# Designing a nanobody against THO complex subunit 1-like isoform X1

Target, from Montipora capricornis: MDLAQKTRKNEEQEMDKSSEAEALDQSFSYKSGTPSRDDVLLIAHELGTKWKMLGRVLDVSEPVLEQIEKDNDELSERCYKVLIRWQERFASEATYQRLAQALQHPPVDRAALAVKYCEKKTG

Starting nanobody (numbered sequentially): QVQLQESGGGLVQAGGSLRLSCAVSGITISKYNMYWYRQAPGKQRELVAIITRSGSTAYADSAKGRFTISRDNTKNTVYLQMDNLKPEDTAVYYCNAQRKSDEYWGQGTQVTVSS

In silico complex, binder last:
């Protein structure tokens, strides 16, 4: 009985509706900690119309999202405020990994931004 | 007619400097967020730097500490000062202006950094 290997294989096979995601995690690394001010601004200026859906995926409450929409005309400012409110609420748990996963969530569909801003680059 | 005209590109050795300019006509840049993008051969276009209407700036990790975006609203011109250039900075650099749904692109200027 090869418990260590079997346990690892079973988890990959049985839990493994997420085995593709697990492989992706192993093949690339996220930046450490919480997104920098520069990265938040860069993302906010490229996120576009998906800011509200991103906020939902990041667990920003609907009343907060509605207020951001009401108070701000510009998409880049709405995007920025969503990210700031997310960081304020979740503090050290508002990580690049969480942001990358949310950007890649199908209704958000901004995987390119996750690669550009959340992936730790070798070289 | 809105025009964004980049200039200042060229060939430079690694470690050198270039200053890109983006002269704008047809709009007043003080009302716009201004951007520099770049695109290397075979790669996707990437955002390099932002200067917002309010004067806030942000830089991609590849540019931080080496590049400086600025604007001169009286000359309706945006600049990118690029110092300590590296071969991986080789790309076509594009100026971009955005306000609400308005977006304008320049034609680009080639920057080539040799080792």
């Amino acid at each position: 009985m090869d418990l260590a290997q079997k346990t690892r294989k079973n988890e990959e096979q049985e839990m493994d509706k997420s085995s593709e995601a697990e492989a992706l995690d192993q093949s690339f690394s996220y930046k450490s900690g919480t997104p920098s001010r520069d990265d938040v601004l860069l993302i906010a200026h490229e996120l576009g119309t998906k800011w509200k859906m991103l906020g939902r995926v990041l667990d920003v409450s609907e009343p907060v999202l509605e207020q951001i929409e009401k108070d701000n005309d510009e998409l880049s400012e709405r995007c920025y405020k969503v990210l700031i409110r997310w960081q304020e609420r979740f503090a050290s748990e508002a990580t690049y990994q969480r942001l990358a996963q949310a950007l890649q969530h199908p209704p958000v569909d901004r995987a390119a931004l996750a690669v550009k801003y959340c992936e730790k680059k070798t070289g | 007619q809105v025009q964004l005209q980049e200039s200042g590109g060229g060939l430079v050795q690694a470690g050198g400097s270039l200053r890109l300019s983006c002269a704008v006509s047809g709009i007043t840049i003080s009302k716009y967020n201004m951007y520099w993008y770049r695109q290397a051969p075979g790669k996707q276009r990437e955002l390099v730097a932002i200067i917002t209407r309010s004067g806030s700036t942000a830089y991609a990790d590849s540019a931080k500490g080496r590049f400086t975006i600025s604007r001169d609203n009286t000359k309706n011109t945006v600049y990118l000062q690029m110092d300590n250039l590296k071969p991986e900075d080789t790309a076509v650099y594009y100026c971009n202006a955005q306000r609400k749904s308005d977006e304008y692109w320049g034609q680009g200027t080639q920057v080539t950094v040799s080792s």

All structures here are models, and each verdict on binding comes from computation rather than measurement.

## Mutant 1

Problem: In CDR2, the binder's Ile50 rests against target Leu42 and His45. What does I50Q do?

Solution: It ranks far lower than the starting design, and no reliable complex emerges. Polar glutamine probably suits this hydrophobic contact poorly.

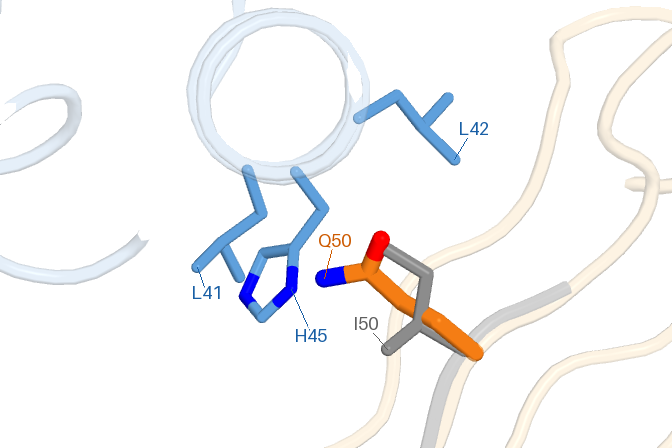
I50Q overlaid on the earlier pose near Leu41, Leu42 and His45, with the old side chain gray, the new orange and target residues blue. Each close-up shows one of several predicted models, with close polar atoms joined by dashes; only those that persist from model to model count as bonds in the text.

## Mutant 2

Problem: Also in CDR2, Arg53 forms a salt bridge with target Glu74, and Ala58 nestles against target Asp38, Leu41 and Leu42. How does R53K with A58V fare?

Solution: Predicted binding is greatly reduced, and the pose is uncertain. Lysine keeps the charge, so crowding by valine is plausible, though neither mutation is isolated.

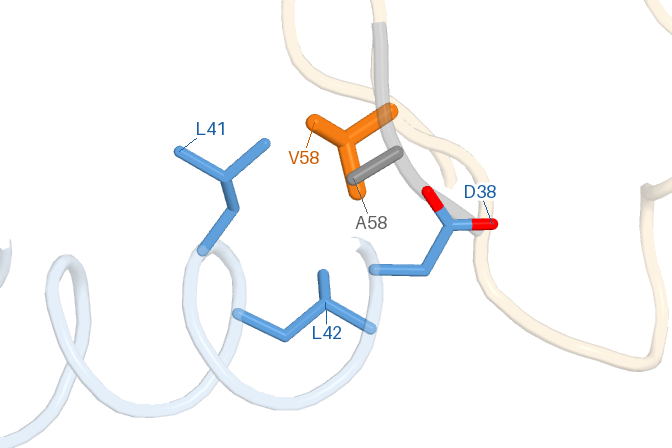
A58V beside target Asp38, Leu41 and Leu42.

## Mutant 3

Problem: CDR2's Tyr59 grazes target Asp38 and Leu42. What follows from Y59W?

Solution: Computed binding goes down sharply, with no dependable placement. The larger ring may not fit, but such light contacts explain little.

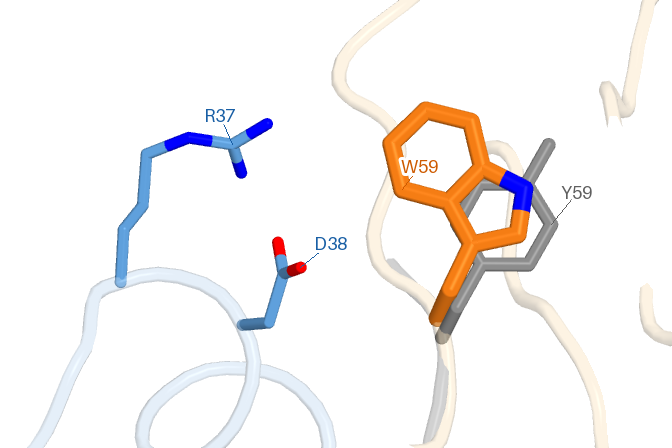
Y59W beside target Arg37 and Asp38.

## Mutant 4

Problem: Ser56 in CDR2 has no lasting contact with the target. Does S56T matter?

Solution: The mutant ranks higher and becomes the incumbent. Thr56 brushes target Arg37 and Leu41, its added methyl perhaps extending the hydrophobic contact.

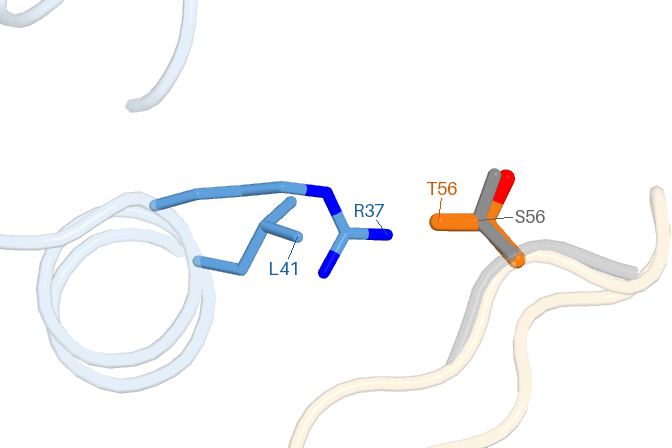
S56T near target Arg37 and Leu41, with the old binder overlaid on the new pose.

## Mutant 5

Problem: Arg53 pairs with target Glu74, while Ala58 sits against target Asp38 and Leu41. What about R53M with A58L?

Solution: Predicted binding is much weaker, and the complex cannot be placed reliably. Lost charge could contribute, as could added bulk at 58, a feature shared with mutant 2.

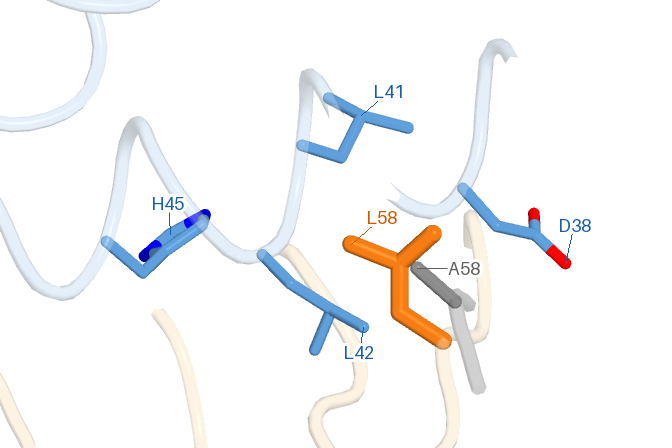
A58L among target Asp38, Leu41, Leu42 and His45.

## Mutant 6

Problem: Thr56 lightly touches target Arg37 and Leu41. How does T56N compare?

Solution: It ranks far below the incumbent. Asn56 makes no persistent contact, although the binder's Lys100 gains packing on target Glu74. Threonine's methyl may matter, but the contacts hardly explain so large a drop.

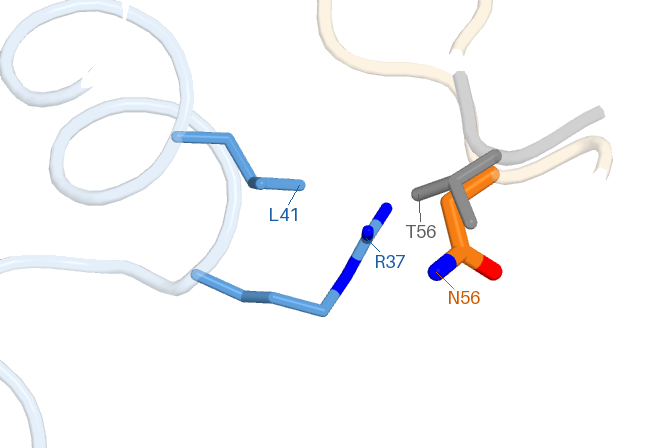
T56N near target Arg37 and Leu41.

## Mutant 7

Problem: Ile50 lies against target Leu42 and His45, and Thr56 skims target Arg37 and Leu41. What happens with I50Y and T56M?

Solution: The pair is computed to be highly unfavorable, leaving no credible pose. Tyrosine may overfill the space at 50, though methionine could share the blame.

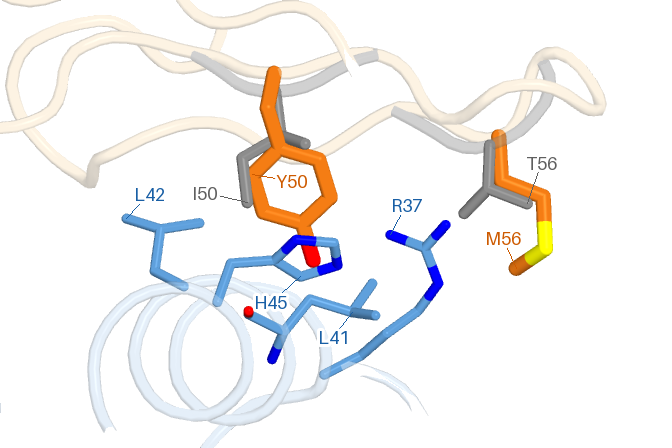
I50Y and T56M overlaid on the earlier pose, with target Arg37, Leu41, Leu42 and His45.

## Mutant 8

Problem: In CDR2, Thr52 just reaches target His45, and Thr57 has a backbone hydrogen bond to target Arg37. What do T52D and T57I do?

Solution: Predicted binding is improved, making this the incumbent. Both contacts persist, and the binder's Asn33 gains packing on His45. The pair may settle the loops, but neither mutation can be credited alone.

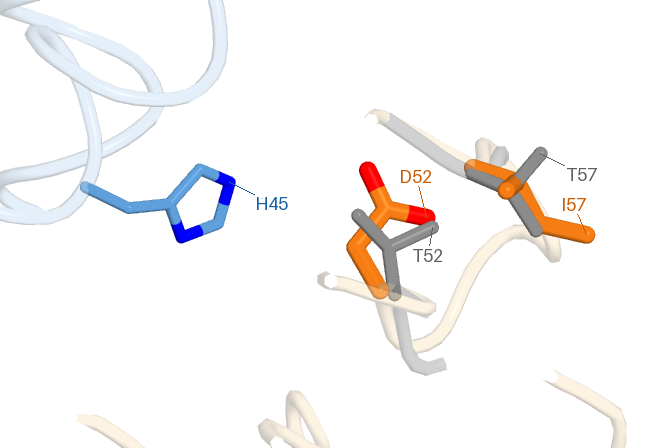
T57I and T52D, shown with target His45.

## Mutant 9

Problem: Asp52 grazes target His45, and Tyr59 now has a backbone hydrogen bond to target Asp38. How do D52L and Y59H fare?

Solution: Computed binding goes down steeply. Leu52 only brushes target Leu41, and His59 only brushes target Asp38 and Leu42. The hydrogen bond and the binder's Asn33 packing on His45 both disappear, suggesting a less well seated loop.

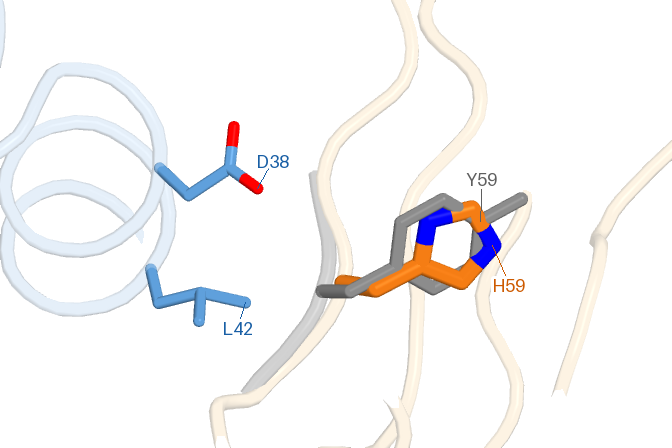
Y59H beside target Asp38 and Leu42.

## Mutant 10

Problem: Thr56 now presses on target Leu41, while Tyr59 makes its backbone bond to target Asp38. What is the effect of T56A with Y59A?

Solution: This mutant ranks much lower. Both alanines make only glancing contacts, and the bond is lost. The binder's Ala58 and Lys100 gain packing on target Leu42 and Asp73, respectively, apparently too little to compensate.

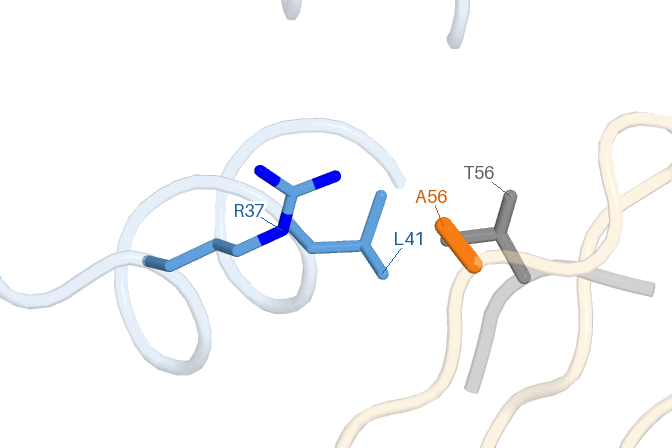
T56A near target Arg37 and Leu41.

## Mutant 11

Problem: CDR1's Tyr35 both packs against and hydrogen-bonds to target His45, and Arg53 pairs with target Glu74. What about Y35Q with R53L?

Solution: Predicted binding is weaker. Gln35 keeps only the packing, Leu53 loses contact, and the binder's Asn33 leaves His45. Framework Tyr37 gains a hydrogen bond to His45 and Leu47 packs there, but these probably cannot offset the losses.

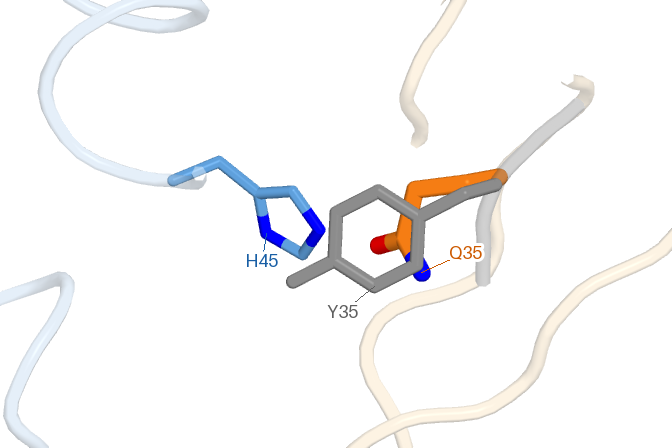
Y35Q beside target His45.

## Mutant 12

Problem: Ile50 contacts target Leu42 and His45. How does I50T compare?

Solution: Predicted binding is sharply reduced, with no trustworthy pose. Threonine keeps the branching but is smaller and polar. Together with the glutamine and tyrosine results, this suggests a need for a well-fitted aliphatic side chain.

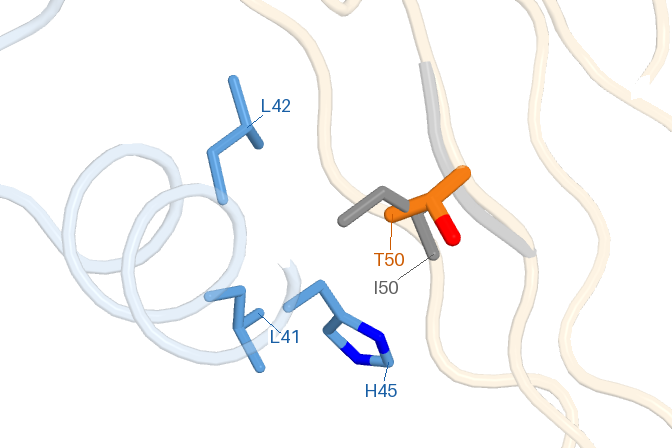
I50T overlaid on the earlier pose, with target Leu41, Leu42 and His45.

## Mutant 13

Problem: Thr56 leans on target Leu41, and Ile57 has the backbone bond to target Arg37. What do T56R and I57T do?

Solution: The mutant ranks lower. Arg56 packs against target Leu41 and Tyr80 and forms a salt bridge with target Glu77, while Thr57 keeps the bond. The binder's Asn33 also gains a hydrogen bond to target Glu74. These contacts do not explain the decline; giving up isoleucine or immobilizing a flexible arginine might.

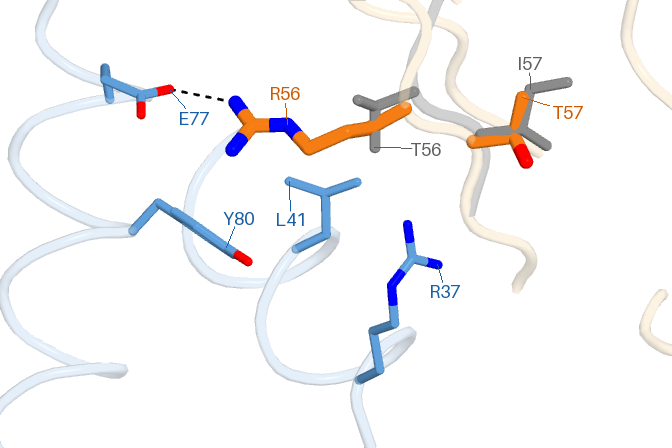
T56R and I57T with target Arg37, Leu41, Glu77 and Tyr80.

## Mutant 14

Problem: In CDR3, Gln98 has no regular target contact, and Arg99 forms a salt bridge with target Glu74. What follows from Q98R with R99Y?

Solution: Computed binding goes up, and this mutant becomes the incumbent. Arg98 hydrogen-bonds to the backbone of target His45, and Tyr99 lies against Glu74. Together these seem to outweigh losing the Glu74 salt bridges from both Arg99 and the binder's Arg53.

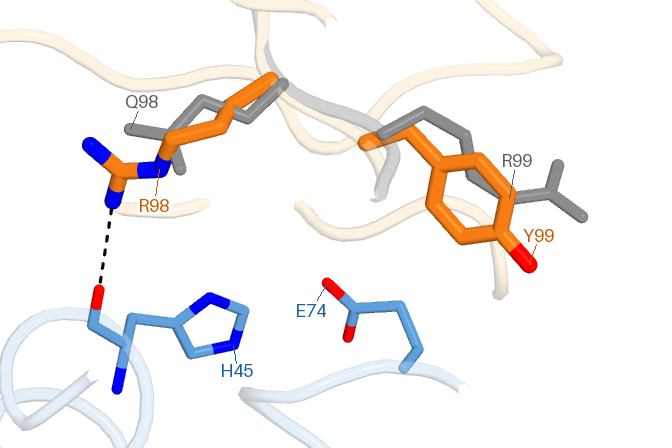
R99Y and Q98R with target His45 and Glu74.

## Mutant 15

Problem: Asp52 lightly touches target His45, whose backbone bonds to the binder's Arg98. How do D52G and R98H fare?

Solution: They are computed to be strongly unfavorable, and the pose is unresolved. Histidine may be too short for the bond, or glycine may loosen CDR2.

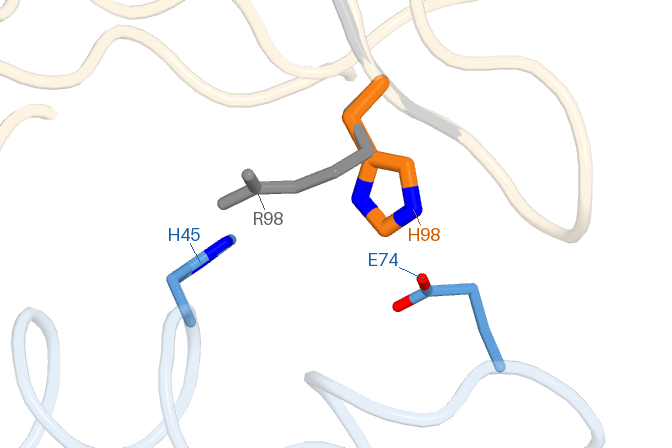
R98H overlaid on the earlier pose, with target His45 and Glu74.

## Mutant 16

Problem: Ile57 makes its backbone hydrogen bond to target Arg37. What does I57W do?

Solution: It ranks far lower. The pose shifts, leaving Trp57 grazing target Ala112 and Lys116, and framework Arg45 loses its backbone bond to Lys116. The bulky ring probably disrupts an arrangement that accommodates threonine or isoleucine.

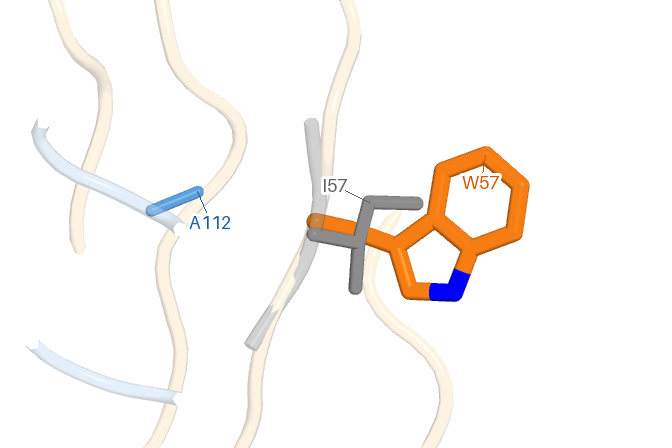
I57W near target Ala112, with the old binder overlaid on the new pose.

## Mutant 17

Problem: CDR1's Asn33 rests on target His45. What is the effect of N33H?

Solution: Predicted binding is essentially unchanged, so the incumbent stays. His33 keeps the packing and adds hydrogen bonds to target Glu74 and Ser76, which may merely repay the cost of displacing water.

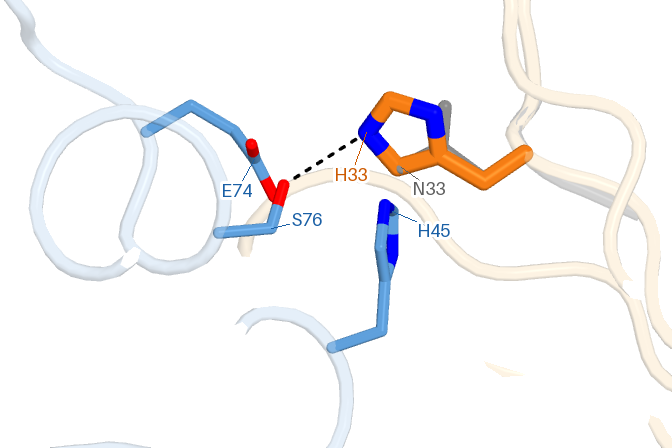
N33H with target His45, Glu74 and Ser76.

## What the predictions favor

Mutant 14 is the best design overall, carrying T52D, S56T, T57I, Q98R and R99Y. It ranks far above the start, and its modelled interface is confident.

Final nanobody: QVQLQESGGGLVQAGGSLRLSCAVSGITISKYNMYWYRQAPGKQRELVAIIDRSGTIAYADSAKGRFTISRDNTKNTVYLQMDNLKPEDTAVYYCNARYKSDEYWGQGTQVTVSS

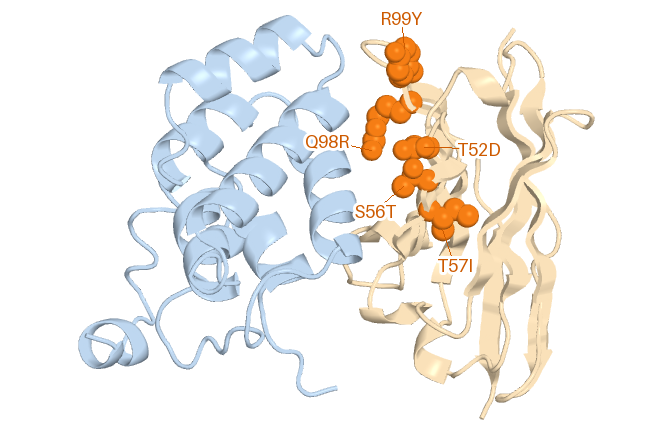
The final complex, with the target pale blue, the binder pale orange and side chains that differ from the start as orange spheres.

The predictions favor compact packing on the target's Leu41, Leu42 and His45. The binder supplies aliphatic Ile50 and Leu47, small Ala58 and methyl-bearing Thr56. Target His45 also takes a hydrogen bond from Tyr35 and packing from asparagine or histidine at binder position 33.

Around this core, the binder's Ile57, Tyr59 and Arg45 make backbone hydrogen bonds with target Arg37, Asp38 and Lys116, respectively. Binder Asp61, Lys64 and Lys100 offer complementary charges to target Lys31, Asp38 and Asp73. Asp52 with Ile57 is favored as a pair, as is long Arg98 with aromatic Tyr99, which reach the target's His45 backbone and Glu74.

The models argue against polar replacements at binder position 50, asparagine at 56, tryptophan at 57 or 59 and, less certainly, anything larger than alanine at 58. Extra hydrogen bonds or salt bridges alone do not ensure stronger predicted binding.